The starting design was a 77-residue helical minibinder modelled against an M23 family peptidase from Leptospira interrogans. All structures and binding effects described here were predicted by computer, and none was measured.

Target sequence: MKGYVLYPYGAYLNPISGRREYNNGVDIGSFAGSEVFATAPGTVYEIGYTRNTGYFVKVSHKYGWKTIYSNMDRLKVKQGQQVSKTEVIGFVGKTEASPNYMLHYEIHVGTRAINPFAFLNQIQD

Starting design: DREIEEIEKAIDKVEKAWKKGDAAEIQETFLDAYDLIEDALARARADESLSDRERRRYLRRLRRARRRLLRLLQAIL

This is the structural model for those sequences.
Amino acid sequence: MKGYVLYPYGAYLNPISGRREYNNGVDIGSFAGSEVFATAPGTVYEIGYTRNTGYFVKVSHKYGWKTIYSNMDRLKVKQGQQVSKTEVIGFVGKTEASPNYMLHYEIHVGTRAINPFAFLNQIQD
Amino acid sequence: DREIEEIEKAIDKVEKAWKKGDAAEIQETFLDAYDLIEDALARARADESLSDRERRRYLRRLRRARRRLLRLLQAIL
Repeated sequence: MKGYVLYPYGAYLNPISGRREYNNGVDIGSFAGSEVFATAPGTVYEIGYTRNTGYFVKVSHKYGWKTIYSNMDRLKVKQGQQVSKTEVIGFVGKTEASPNYMLHYEIHVGTRAINPFAFLNQIQD
Repeated sequence: DREIEEIEKAIDKVEKAWKKGDAAEIQETFLDAYDLIEDALARARADESLSDRERRRYLRRLRRARRRLLRLLQAIL
């Protein structure tokens, strides 16, 4: 998926609230309906929907790694599905909490979130 | 310099852990290397004693090491 960083990983100054906030992942601005791809092979272990997250997909990978994709307006995968690298898992949307079309993306190593931005630059090639 | 060598050794440990296939060791060694790199980047950006040329040189070397770690991750997963 191509786009631009709206909200980076880590602490940032929220321009609307004027407060420092913390992003456990990265928020990538894109066009409505942009395809969201799995970034590594794995198993979809959780899907769902909330008003604040939109549709979300969680994928488990080798060695306890996980990726989380949210803020989508529909999914193309189901719980338990095996996915390959670059398989479409859903489509960018927007939520009540986020007026921009964007993808929220997290990478976890065990229980710890890490900064996904550098990985996105490497993965797109 | 000494900081870059420490980072490269930490990345080597990730490769060794991957060859063993031990998930906990892979996670631990990866996070150690990741933390060293991100901490070094933050220090280089904030260090007012560095000239602009020195800062750019350190950042380039640190980013190269980070690219090595990320390529290793892509191979692992």

The binder sat on a patch of loops and strands, mainly through its second and third helices. On helix 2, F30 lay against the target's W65, V109, I114 and F119, while L31 touched target V109 and R112. Binder Q27 and Y34 hydrogen-bonded to the target backbone at Y63 and N115 respectively, and binder D35 formed a salt bridge with target R112. Binder L70, L73 and L77 added a nonpolar flank, and binder W18, A23, I26 and I76 gathered around target Y63. Each candidate was built on the best design so far, its parent, and compared with it.

After G21L, Y34G and I76L, the predicted affinity was far lower. In the parent, loop residue G21 grazed target Y63, I76 rested on that ring, and Y34 lay on target I114 while bonding to N115. The candidate had no reliable binding pose. Glycine at 34 was a plausible culprit, since it removes the ring and tends to destabilize helices, but the swaps were not separated.

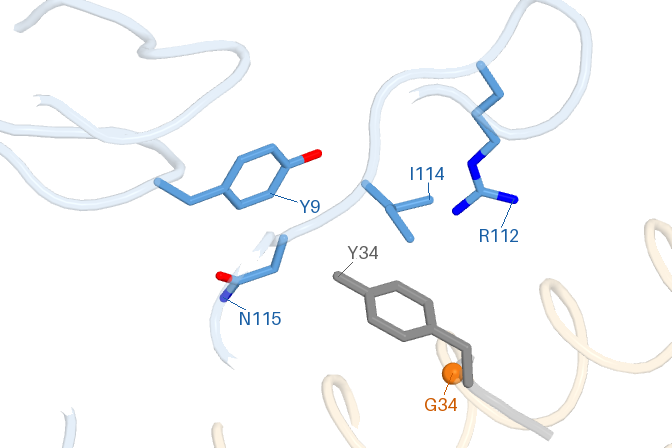
Y34G is shown near target R112, I114 and N115, with the old side chain in gray, the new residue in orange and the target in blue. Each close-up shows one of several predicted models, with close polar atoms joined by dashes; the text counts only contacts that most of the models share.

E6R came out as probably indistinguishable from the parent in predicted binding. Neither glutamate nor arginine kept contact with the target from this helix 1 position. Binder Y34 picked up packing against target N115, but the starting design remained the parent.

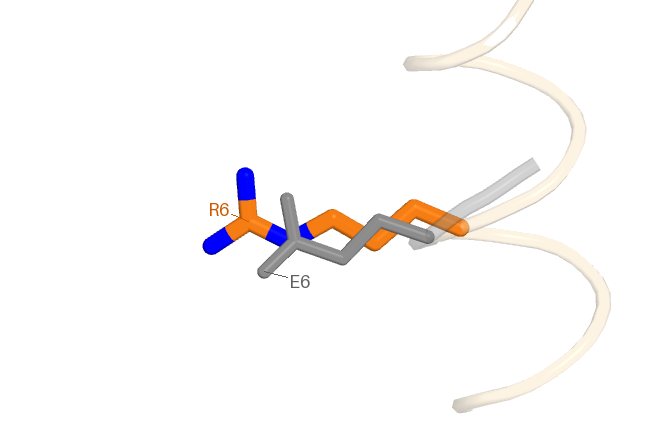
E6R is shown, with no target residue near enough to draw.

With Y34L, L73I and L77Q, modelled binding went down sharply. The model could no longer place the binder with confidence. The swaps replaced the ring on target I114, reshaped a leucine on target W65 and F119, and put a polar amide where L77 had met target A40, K62 and W65. Any of these could have hurt.

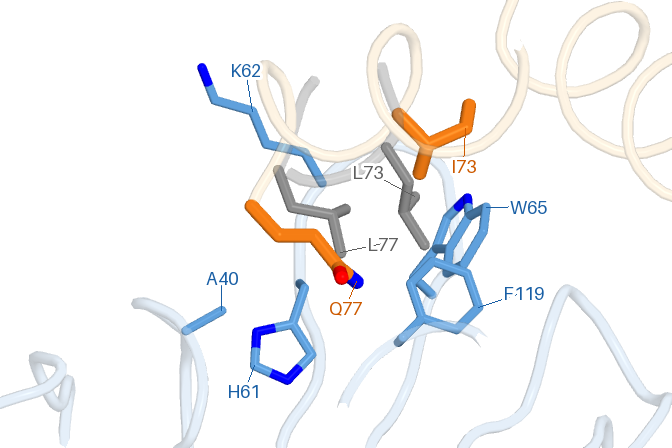
L77Q and L73I are shown with target A40, K62, W65 and F119.

For the binder carrying E6R and E38M, predicted association was on par with the parent. Position 6 again stayed clear of the target. On helix 2, E38 had held no lasting contact and methionine only brushed target N115, apparently too little to matter. Neither swap was kept.

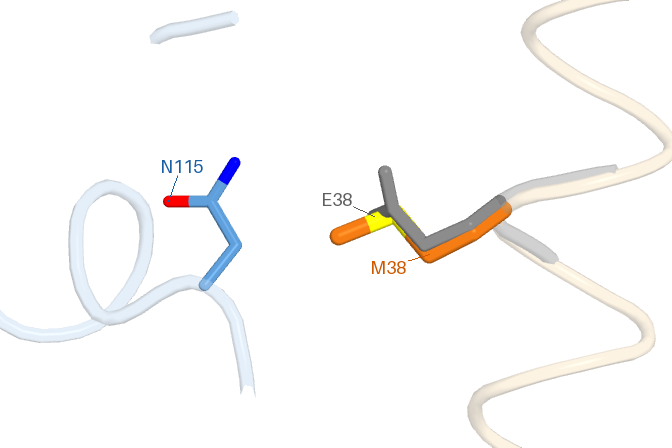
E38M is shown beside target N115.

After L31I, Y34M and L77A, the computed affinity was lower. The binder adopted a different pose. Residue 31 moved from target V109 and R112 to K62, Y63 and W65, residue 34 left target I114 and N115 for Y63, and residue 77 ended up on target R112. Losing the tyrosine and terminal leucine together may have removed what held the original orientation.

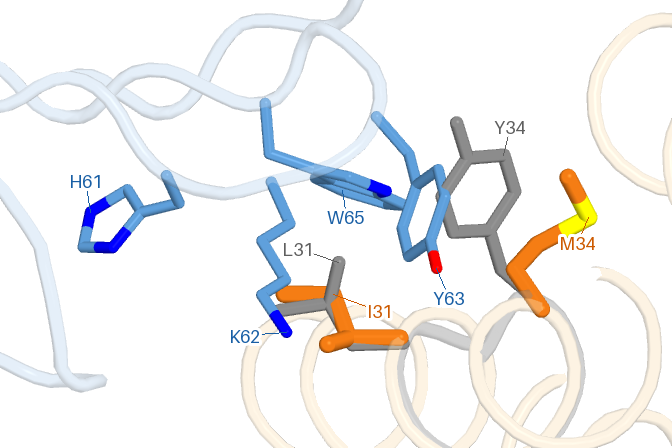
L31I and Y34M are shown with target K62, Y63 and W65, the old binder overlaid on the new pose.

Q27T with R67Q gave predicted binding that was probably no different from the parent's. Threonine stayed against target V109 and exchanged glutamine's hydrogen bond to the Y63 backbone for one to W65, plausibly an even trade. On helix 3, R67Q gave up only a glancing touch on target Q122. The parent was retained.

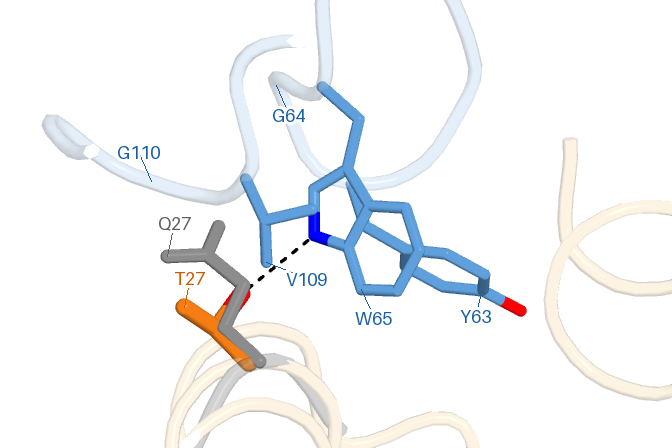
Q27T is shown among target Y63, W65 and V109.

With K16E, modelled binding stayed put. This charge reversal fell on helix 1, where neither side chain engaged the target, and it was not carried forward.

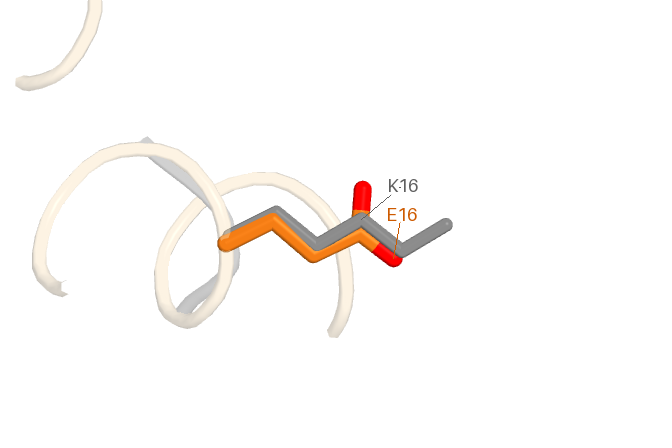
K16E is shown, with no target residue in drawing range.

For the binder carrying W18M, R45K and L70A, predicted association was favored over the parent. Methionine at 18 gave up tryptophan's contact with target Y63, while lysine at 45 formed a salt bridge to target D125 that arginine had not. On helix 3, L70 had pressed on target A118, F119 and Q122, whereas alanine just reached A118. The new charge pair or the reduced bulk may have helped, though neither was tested alone. All three swaps entered the new parent.

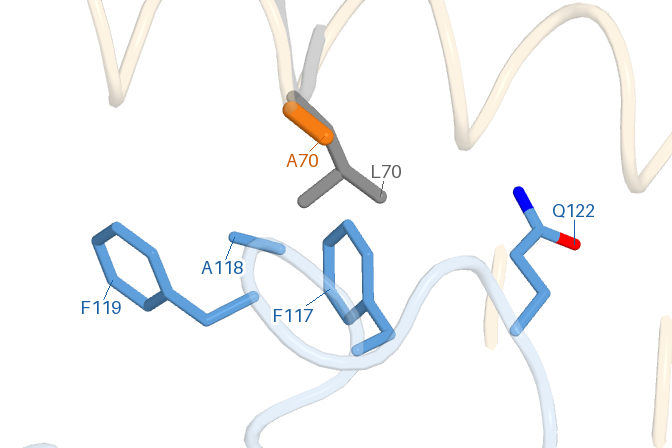
L70A is shown with target F117, A118, F119 and Q122.

After Q27F, L31M and A70Y, the expected affinity was much lower. No dependable pose emerged. Phenylalanine could not supply Q27's side-chain hydrogen bond to target Y63, methionine altered the side chain lying on target V109 and R112, and tyrosine added a large ring near target A118. Crowding and the missing bond were both possible causes.

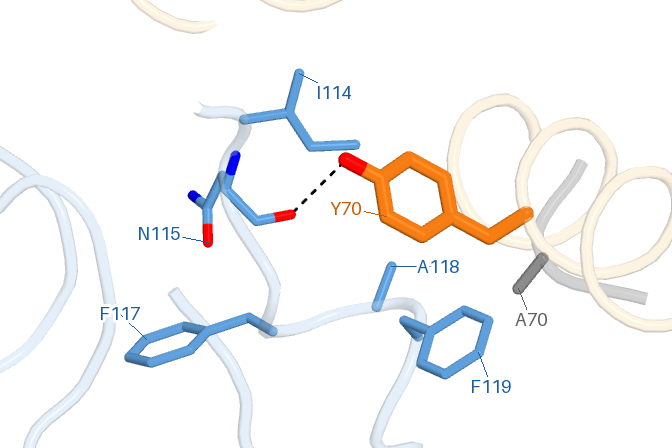
A70Y is shown with target I114, F117, A118 and F119.

Y34H with R63N was probably looser than the parent, as modelled. Histidine kept the contact with target I114 and the bond to the N115 backbone, but no longer packed against N115. Asparagine at 63 lost arginine's salt bridge to target D125, and the bridges from binder K45 and R66 to that aspartate also vanished. The decline could have reflected lost charge pairing as much as the smaller ring.

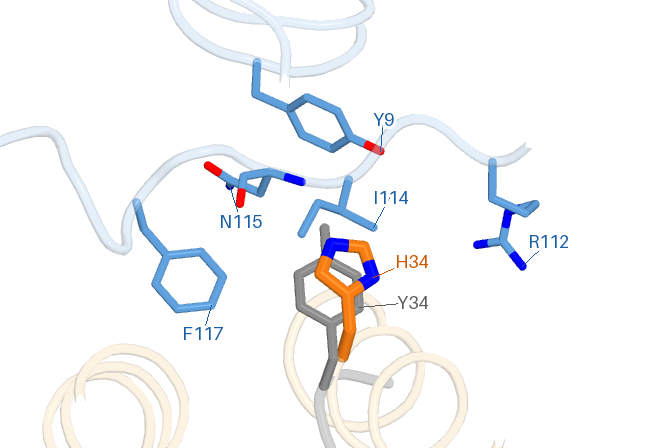
Y34H is shown with target I114, N115 and F117.

With Y58R, predicted binding went up. Neither tyrosine nor arginine made a lasting target contact from this helix 3 position, so the contacts did not explain the gain. The swap was carried into the new parent.

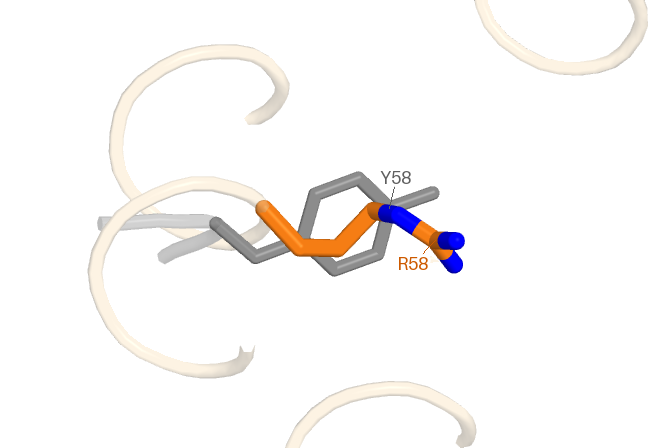
Y58R is shown, with no target residue close enough to appear.

For the binder carrying L31M and Y34M, computed association was disfavored relative to the parent. M31 kept leucine's contacts with target V109 and R112 and added I114. M34, however, lost tyrosine's packing on target I114 and N115 along with the backbone hydrogen bond. That made position 34 the likelier cause, a flexible chain being a poor substitute for a rigid, hydrogen-bonding ring.

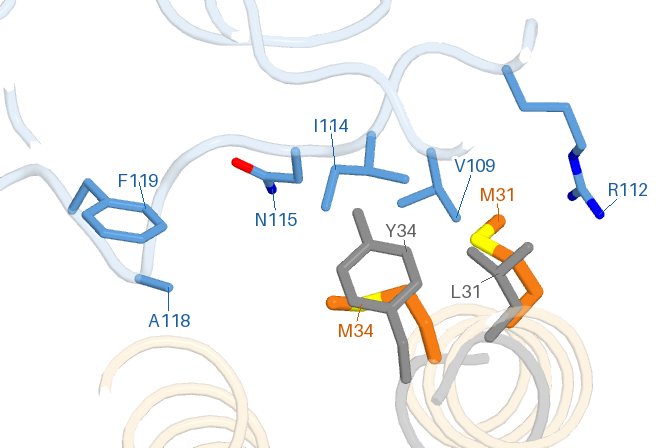
Y34M and L31M are shown with target V109, R112, I114 and N115.

After M18H and E38M, the predicted affinity was higher. Histidine restored a ring against target Y63, where methionine had been disengaged. M38 settled on target F117, a better match for its nonpolar side chain than for glutamate, which had only skimmed N115. Elsewhere, binder Q74 gained contact with target F119, and binder R66 lost its bridge to D125. E38M had made no evident difference alongside E6R, so the gain may have come from H18, from M38 now reaching F117, or from both. Both swaps were kept.

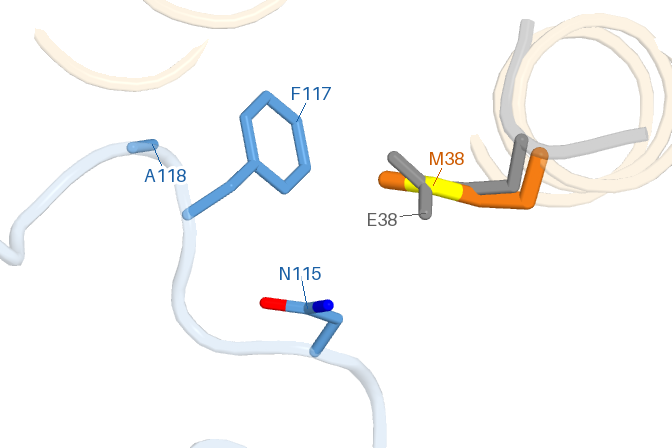
E38M is shown with target N115, F117 and A118.

A65L probably matched the parent in modelled binding. The larger side chain on helix 3 found no more of the target than alanine had, and it was dropped.

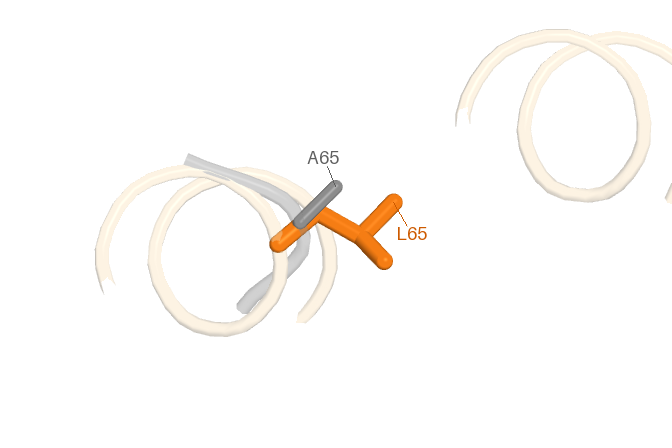
A65L is shown, with no target residue near enough to include.

With G21D, A23Y and A70F, computed binding went down. Each new side chain nevertheless gained contact: D21 hydrogen-bonded to target Y63, Y23 extended from target Y63 to G64, and F70 lay on target I114, A118 and F119. But the parent's A70 had by now nestled against target F117, and that contact disappeared, as did those of binder Y34, M38 and L69 with the same ring. Bulk at 70 may have displaced F117, although the other swaps could not be cleared. The parent stood.

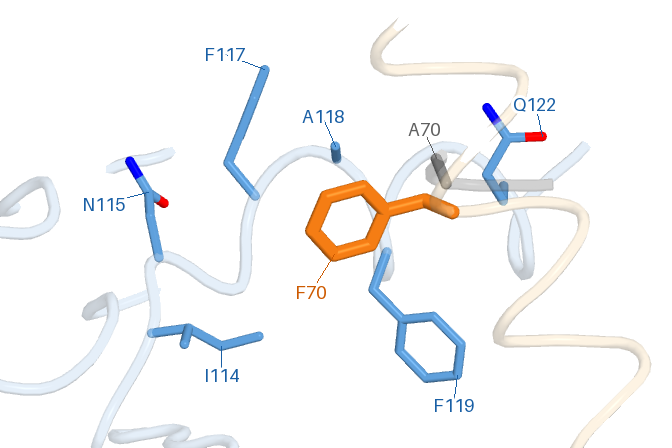
A70F is shown with target I114, F117, A118 and F119.

For the binder carrying E28A, predicted association was level with the parent. Although on helix 2, this position held no steady contact with the target as either residue, and the swap was not adopted.

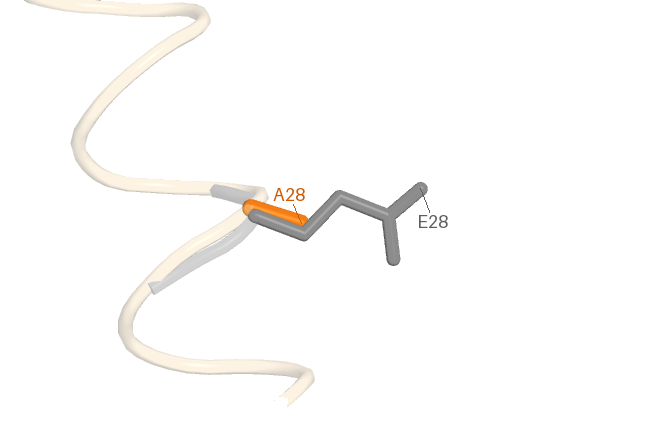
E28A is shown, with no target residue within drawing distance.

The best design overall carried W18H, E38M, R45K, Y58R and L70A relative to the start. It was predicted to bind far better than the starting design, with a confidently modelled interface.

Final design: DREIEEIEKAIDKVEKAHKKGDAAEIQETFLDAYDLIMDALARAKADESLSDRERRRRLRRLRRARRRLARLLQAIL

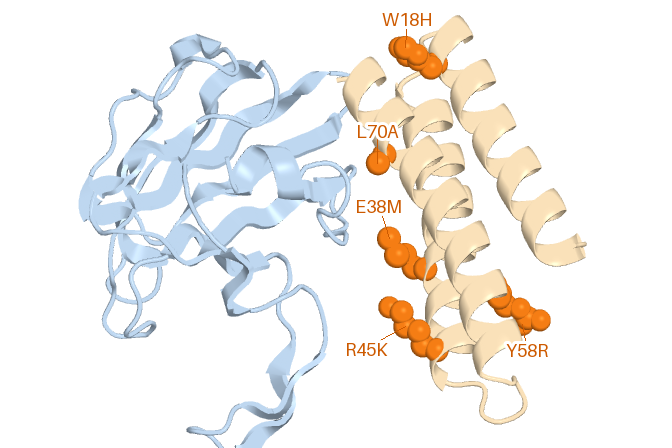
The final complex is shown with the target in pale blue, the binder in pale orange and the side chains changed from the start as orange spheres.

The predictions favored a nonpolar core of binder I26, F30, L31, L73 and L77 over the target's W65, V109, I114 and F119. Around it, the best design kept a hydrogen-bonding side chain at 27, where threonine also seemed tolerated, an acid at 35 opposite target R112, and H18, A23 and I76 against target Y63. Binder I26, F30 and D35 were never varied, so their roles rested on contacts alone. Tyrosine appeared preferred at 34, offering both a ring and a bond to the target's N115 backbone. Every candidate that replaced it fared worse, though always with other swaps present.

The predictions also favored surrounding target F117 with binder Y34, M38, R66 and L69, with a small residue at 70 apparently leaving it room. Arginine at 58 helped without a visible contact, while swaps at binder positions 6, 16, 28 and 65 offered nothing. Combinations that removed Y34, put an aromatic ring at 70, or made L77 small or polar were the ones to avoid.